The surface that the binder covered on this target, a DUF6922 domain-containing protein from Chloroflexota, was a largely helical patch of leucines and aromatic rings, with a few charged and loop residues around it. The binder was a 68-residue miniprotein that laid two helices across the patch. All structures and changes in binding described here were computed, and none was checked by experiment.

Target sequence: MSSMASSENTTTIEHPSSTNKLPSYTHRFFWDVDPMQLEIDEHYRYVVERLLEYGDLPAVRWLLAFFSPQDIIPVLQTSRRLSPFSANYWALFFDVNKENILCLSTPSLREPKPIWPY

Starting binder: MKTIEEILERIEKILEKSYYLLMLLLKAKEKGDDEEIERIQEKLKELAKELRKAYKELQEAKKEEKKS

Folding the sequences together gives this model.
């Protein structure tokens, strides 16, 4: 059955919130959707980004309990929405090289704007 | 002894201390107090090591609980 290709990743439906729904105490951080309808596995980057940026202690505690480093670190590295402040904080705590974090390693290039014709 | 709940409580305490240090860091930067900035950054580095250790223990404890 090579077509399966071990898509069964792992692992493991871990304990805590085996459900695919956000805990109620995190809902206030998701003002642009209905958090009761949000399915974590389909939108996990959004969930991780939002809570890394805005979550309070209970919400971040849940985030770290629910997700593994393998889930969180790629989001930290590839996000374009995290502020530099949050990205620097979490890079320190996950020991991620800032050169591997998109929003820290890709400075805005100030392209010269052709103002004068010539 | 080291239950998942106990590890999560430690993680929460580490995060709480780091948030407080971040507030102090921002104030030190507003004052240009380089010695205080460096002192706070060293404390944050130590908390980061503690968080990484606790988070690793959390992952291990989650695996062990799954066996029971």
């Amino acid at each position: 059955m090579s077509s399966m290709a071990s898509s069964e990743n792992t692992t493991t439906i871990e304990h805590p919130s085996s459900t695919n729904k956000l805990p109620s105490y995190t809902h206030r951080f998701f003002w642009d959707v209905d958090p009761m309808q949000l399915e974590i596995d389909e939108h996990y980057r959004y969930v991780v980004e939002r809570l890394l940026e805005y979550g309070d202690l209970p919400a971040v505690r849940w985030l770290l309990a629910f997700f593994s480093p393998q889930d969180i670190i790629p989001v930290l590295q590839t996000s374009r929405r995290l502020s530099p402040f949050s990205a620097n904080y979490w890079a320190l705590f996950f020991d991620v090289n800032k050169e591997n974090i998109l929003c820290l390693s890709t400075p805005s290039l100030r392209e010269p704007k052709p103002i004068w014709p010539y | 002894m080291k239950t998942i709940e106990e590890i999560l409580e430690r993680i929460e305490k580490i995060l709480e201390k780091s948030y407080y240090l971040l507030m102090l860091l921002l104030k030190a930067k507003e004052k240009g107090d380089d010695e205080e900035i460096e002192r706070i950054q060293e404390k944050l580095k130590e908390l980061a090591k503690e968080l990484r250790k606790a988070y690793k223990e959390l992952q291990e404890a989650k695996k062990e609980e799954k066996k029971s």

Each candidate was made from the best design up to that point, the parent sequence, and compared with it. All mutations were in the binder.

The first candidate had serine in place of Lys62, a second-helix residue that hydrogen-bonded to the backbone of target Ala65. The mutation was predicted to diminish binding. Serine made no lasting contact, probably because it was too short to reach that backbone, and binder Leu47 also lost its hold on target Phe93.

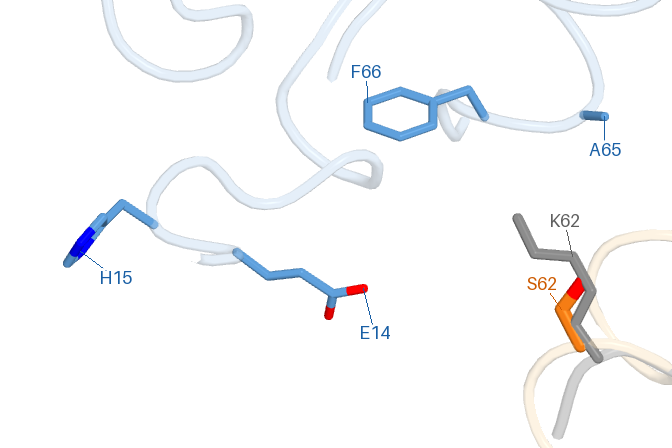
Serine in place of Lys62 near target Ala65 and Phe66, with the old side chain gray, the new one orange and target residues blue. Dashes in these pictures mark polar contacts in a single prediction; a bond that most other predictions lack is treated as absent in the text.

Next came phenylalanine in place of Leu51 and tryptophan in place of Tyr55, both on the second helix. Leu51 had rested on target Phe93. Tyr55 had lain against the target's Leu64, Ser68, Pro69 and Phe94, hydrogen-bonding to the backbone of Leu64 and Phe67. Predicted binding got a large boost, and this became the parent sequence.

Phe51 reached the target's Leu64 and Phe94 as well as Phe93, while Trp55 gave up the hydrogen bonds and sat against target Leu64, Pro69, Ile73 and Phe94. Binder Leu15 also met target Phe93, and binder Lys62 gained a bond to the backbone of target Phe67. Fuller burial of this oily patch was a plausible reason, though neither mutation could be credited alone.

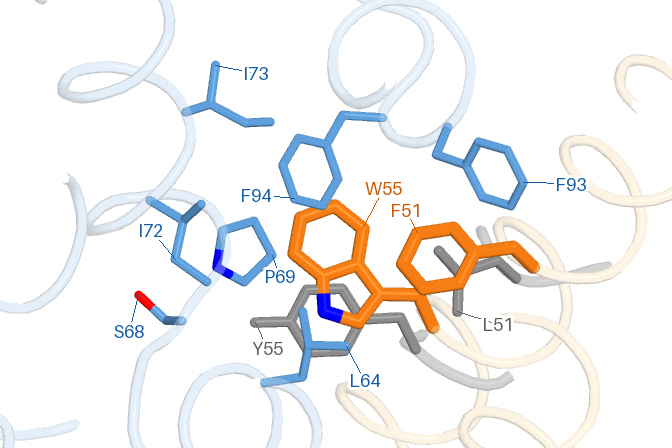
Phenylalanine in place of Leu51 and tryptophan in place of Tyr55, among target Leu64, Pro69, Ile73, Phe93 and Phe94.

Alanine in place of Glu60 altered a second-helix position with no stable target contact. Binding was predicted to stay about the same. The alanine was equally out of reach, and the parent sequence was kept.

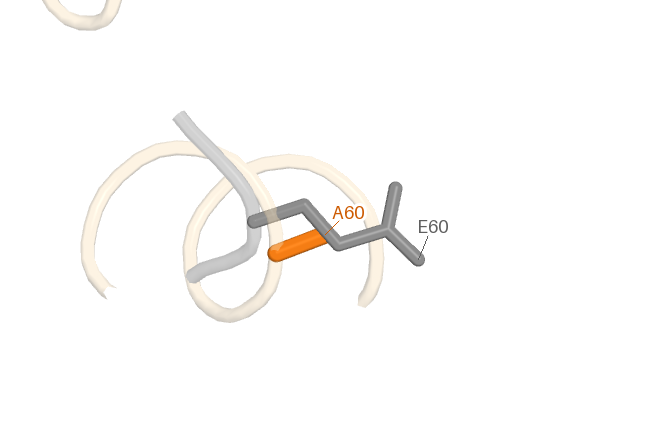
Alanine in place of Glu60, with no target residue close enough to draw.

Another candidate combined tryptophan in place of Phe51, which nestled against target Leu64, Phe93 and Phe94, with asparagine in place of Lys63, which had no regular partner. Together they diminished predicted binding. Trp51 touched the same residues and Asn63 remained free, so the contacts offered no explanation. The larger ring may have fitted less comfortably, but it was not tried alone.

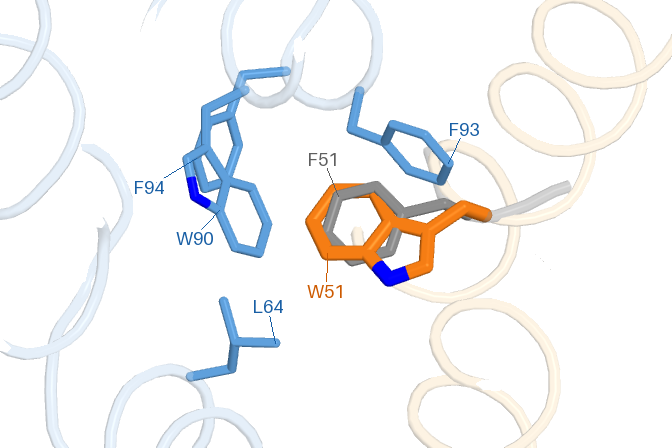
Tryptophan in place of Phe51, beside target Leu64, Trp90, Phe93 and Phe94.

Phenylalanine in place of Leu22 was paired with glycine in place of Lys62. Leu22, on the first helix, had leaned on target Phe85 and Tyr89, and Lys62 had bonded to the backbone of target Ala65 and Phe67. The pair was predicted to diminish binding sharply. Phe22 kept only Tyr89, and Gly62 lost both backbone partners. The earlier serine suggested that removing the lysine was part of the cost, and glycine also tends to destabilize helices.

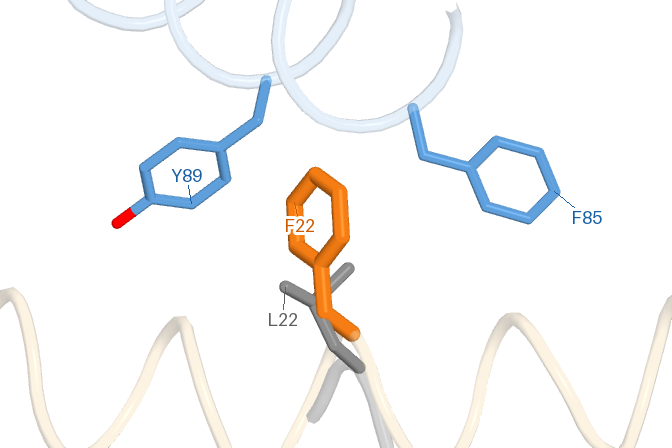
Phenylalanine in place of Leu22, with target Phe85 and Tyr89.

Tryptophan in place of Glu9 came with methionine in place of Phe51. Glu9, on the first helix, had only grazed target Arg61, whereas Phe51 lay against target Leu64, Phe93 and Phe94. Modeled binding was greatly diminished. Trp9 found no steady partner, Met51 no longer reached Phe94, and binder Glu5 lost its salt bridge to Arg61. Thinner hydrophobic packing and weaker charge pairing could both have contributed.

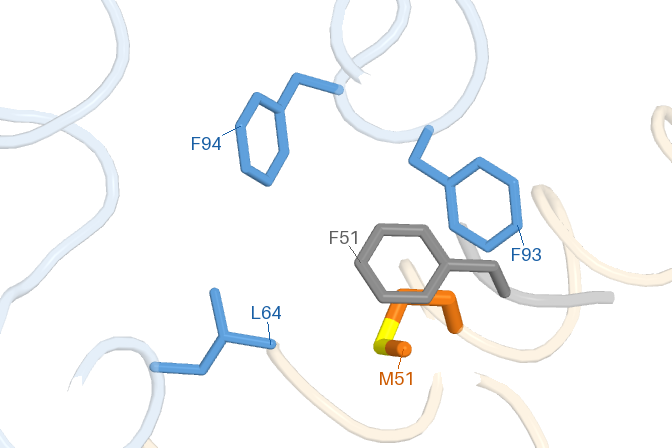
Methionine in place of Phe51, near target Leu64, Phe93 and Phe94.

Near the binder's C-terminus, asparagine in place of Lys66 changed a residue with no persistent target contact. Predicted binding hardly moved, and Asn66 likewise stayed free. Binder Lys62 lost its bond to target Phe67 here, a sign that this particular bond mattered little.

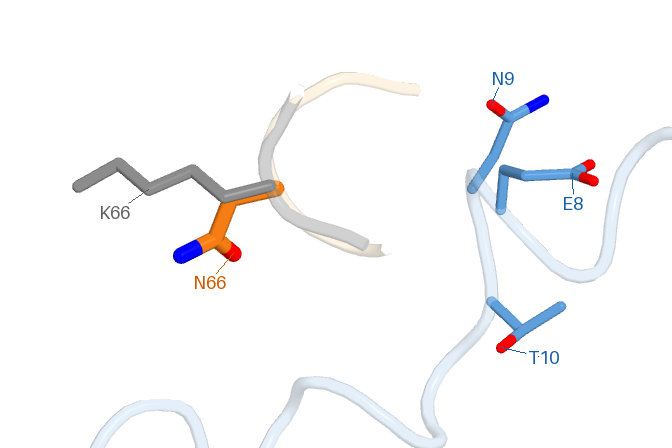
Asparagine in place of Lys66, with target Glu8, Asn9 and Thr10.

Tyrosine in place of Lys45 put a ring where the second helix just brushed target Leu92. No real change in binding was predicted. The tyrosine also merely brushed Leu92, apparently too far out to bury its ring.

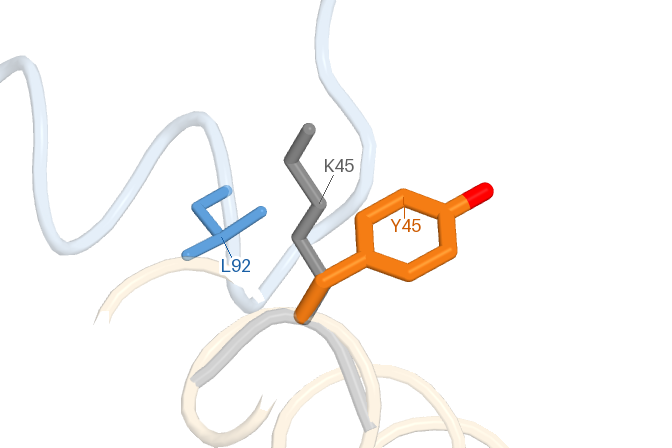
Tyrosine in place of Lys45 near target Leu92, with the old binder overlaid on the new pose.

Glutamine in place of Glu16 removed a charge from a first-helix side chain lying against target Leu57. This left predicted binding essentially unchanged. Gln16 made only glancing contact with Leu57, suggesting that neither the charge nor close packing was important there.

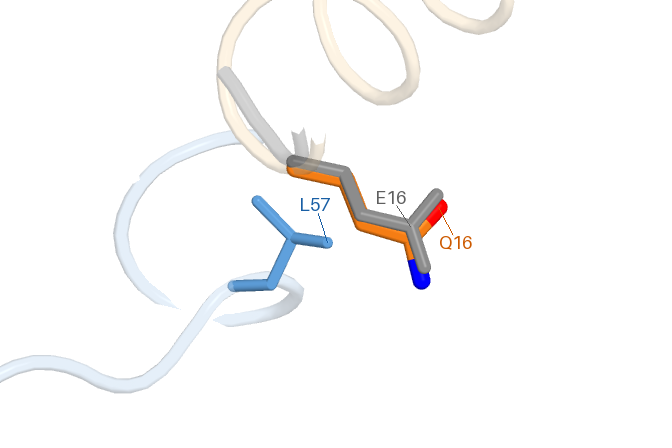
Glutamine in place of Glu16 near target Leu57, with the old binder overlaid on the new pose.

On the second helix, aspartate in place of Leu44 was combined with methionine in place of Leu47. Leu44 had skimmed target Leu92 and Phe93, and Leu47 had pressed against Phe93. The combination was expected to diminish binding. Asp44 lightly touched the same residues plus target Tyr118, while Met47 drew back from Phe93. Either the looser packing or a charge beside hydrophobic groups could have been responsible.

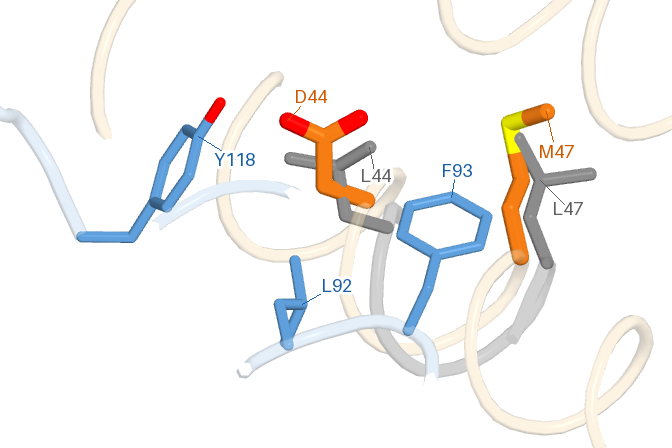
Aspartate in place of Leu44 and methionine in place of Leu47, with target Leu92, Phe93 and Tyr118.

Valine in place of Leu8 shortened a first-helix side chain that touched target Arg61 and Ala65. Computed binding held roughly level. Val8 retained only Arg61, but binder Leu58 now met Ala65 and may have compensated.

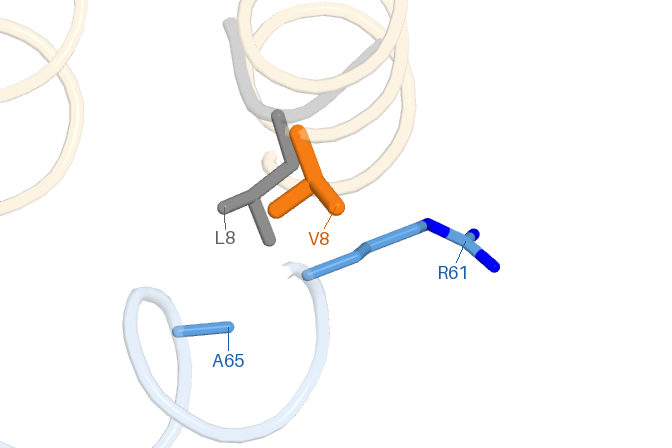
Valine in place of Leu8, with target Arg61 and Ala65.

Tyrosine in place of Ser18 enlarged a first-helix residue that hydrogen-bonded to target Tyr89 and fitted against both that ring and target Phe93. The prediction was for strongly diminished binding. Tyr18 bonded to the backbone of Tyr89 and touched target Trp90 and Phe93, but its neighbors rearranged: binder Leu15 and Arg52 came off Phe93, and binder Tyr19 came off Tyr89. The ring was probably too bulky for the space, despite making contacts of its own.

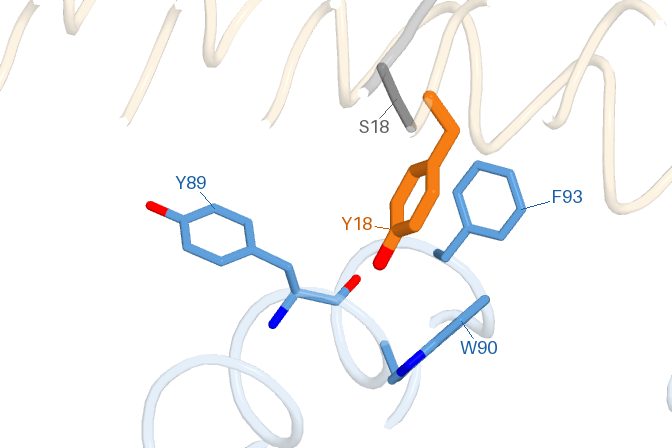
Tyrosine in place of Ser18, among target Tyr89, Trp90 and Phe93.

Arginine in place of Trp55 exchanged the ring that covered target Leu64, Pro69, Ile73 and Phe94 for a charged chain. Binding was predicted to diminish. Of those partners Arg55 kept only Pro69, consistent with a charged group being poorly suited to this nonpolar site.

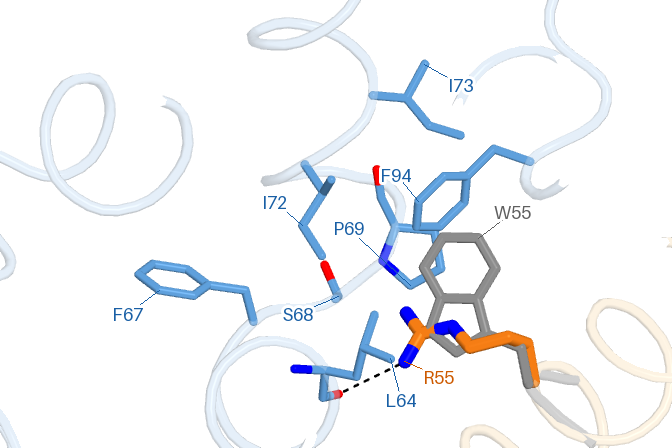
Arginine in place of Trp55, with target residues including Leu64, Pro69, Ile73 and Phe94.

Methionine in place of Trp55 exchanged the same ring, with the same partners, for a flexible nonpolar chain. It was predicted to boost binding and became the new parent sequence, with Phe51 retained. Met55 touched only target Leu64 and Pro69, so its own contacts did not explain the gain. However, binder Arg52 regained target Phe94 and binder Gln59 regained target Ser68. A slimmer hydrophobic side chain may have let the helix settle more closely.

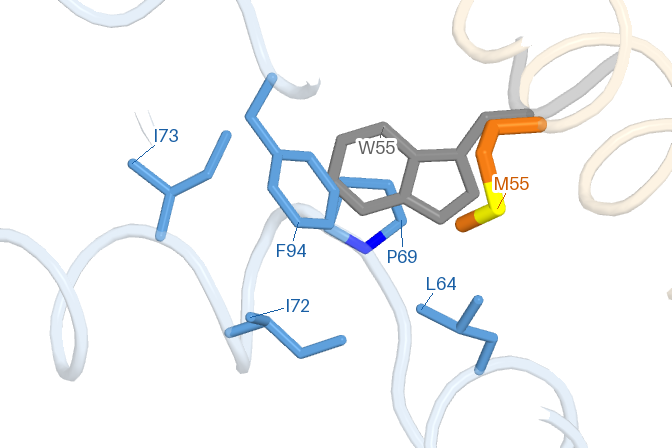
Methionine in place of Trp55, with target Leu64, Pro69, Ile72, Ile73 and Phe94.

Arginine in place of Glu16 was then tried alongside glycine in place of Ser18. Glu16 had rested on target Leu57, and Ser18 had lain against target Tyr89 and Phe93, hydrogen-bonding to the former. Predicted binding was diminished. Arg16 still rested on Leu57, but Gly18 had no hydroxyl to offer and scarcely reached either ring.

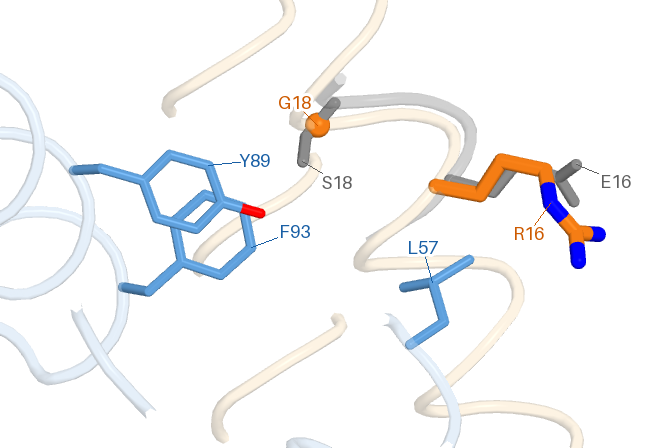
Arginine in place of Glu16 and glycine in place of Ser18, with target Leu57, Tyr89 and Phe93.

Arginine in place of Glu16, the neighbor of target Leu57, was also tried alone. Binding was predicted to be much as before. The contact survived the charge reversal, presumably because it used the side chain's carbon stem. This pointed to Gly18 as the cause of the preceding loss, perhaps through the missing hydrogen bond, poorer packing or a less stable helix.

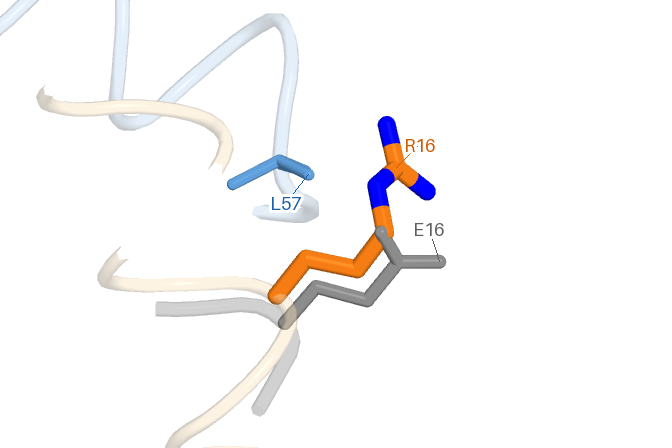
Arginine in place of Glu16, beside target Leu57.

Aspartate in place of Glu9 and asparagine in place of Lys45 shortened residues that only grazed target Arg61 and Leu92, respectively. They made little difference to predicted binding. Asp9 formed a salt bridge with Arg61, Asn45 stayed marginal, and binder Leu15 lost target Leu57. An exposed salt bridge often gains little against competition from water, which may be why the parent sequence was not displaced.

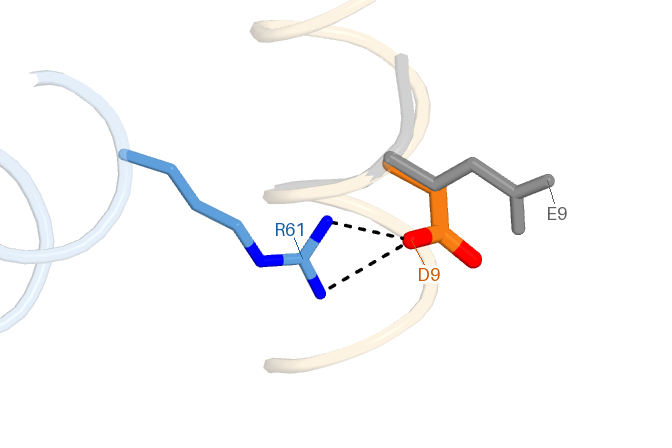
Aspartate in place of Glu9, with target Arg61.

Leucine in place of Ala48 was joined by isoleucine in place of Arg52, both on the second helix. Ala48 had sat against target Leu92 and Phe93. Arg52 had hydrogen-bonded to the backbone of Leu92 while lying along target Phe93, Phe94 and Asp95. The pair was predicted to diminish binding severely. Leu48 kept the alanine's partners, but Ile52 made no sustained contact, and binder Leu47 and Phe51 lost target Phe93 and Phe94, respectively. Losing the arginine's reach and hydrogen bond was a likely cause, although the bigger leucine could also have wedged the helix away.

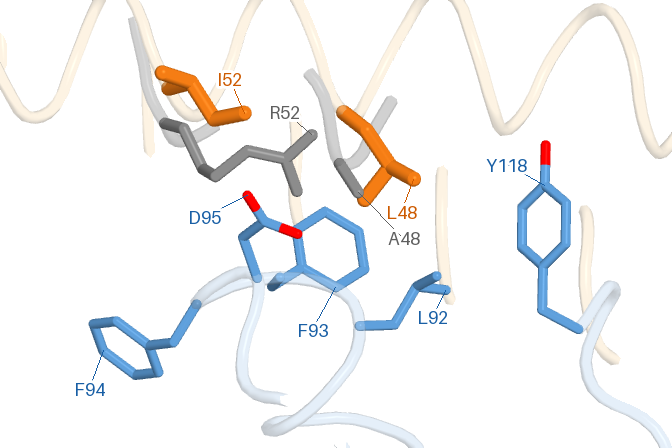
Leucine in place of Ala48 and isoleucine in place of Arg52, with target Leu92, Phe93, Phe94, Asp95 and Tyr118.

The best design overall carried phenylalanine in place of Leu51 and methionine in place of Tyr55. Its interface was modeled with confidence, and its predicted binding was far stronger than that of the starting binder.

Final binder: MKTIEEILERIEKILEKSYYLLMLLLKAKEKGDDEEIERIQEKLKELAKEFRKAMKELQEAKKEEKKS

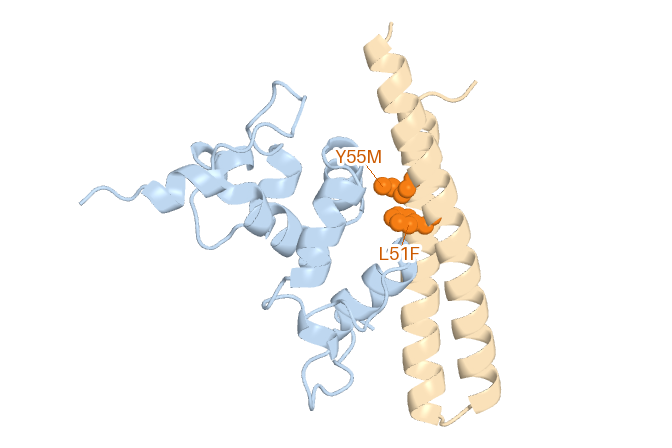
The final complex, with the target pale blue, the binder pale orange and the side chains that differ from the start shown as orange spheres.

Taken together, the predictions favored well-fitted hydrophobic cover over the target's Leu64, Pro69, Phe93 and Phe94. That meant phenylalanine at binder position 51 and a flexible nonpolar residue at 55, where methionine did better than tryptophan and arginine did worse. Against target Tyr89 they favored a small hydrogen-bonding residue at binder position 18, with both tyrosine and glycine to be avoided. They also favored long side chains that bonded to the target backbone: binder Lys62 to Ala65 and, on the evidence of a paired mutation, binder Arg52 to Leu92.

Binder Leu22, Leu44, Leu47 and Ala48 looked worth keeping, though each was changed only alongside another residue. Binder Leu15 among the target's aromatic rings and binder Glu12 opposite target Arg61 also supported the modeled interface but were never varied. Binder positions 8, 16, 45, 60 and 66 tolerated the substitutions tried, with no predicted gain. The main things the predictions argued against were bulk in tight spaces, charge on the hydrophobic patch, and shortening the side chains that reached the target backbone.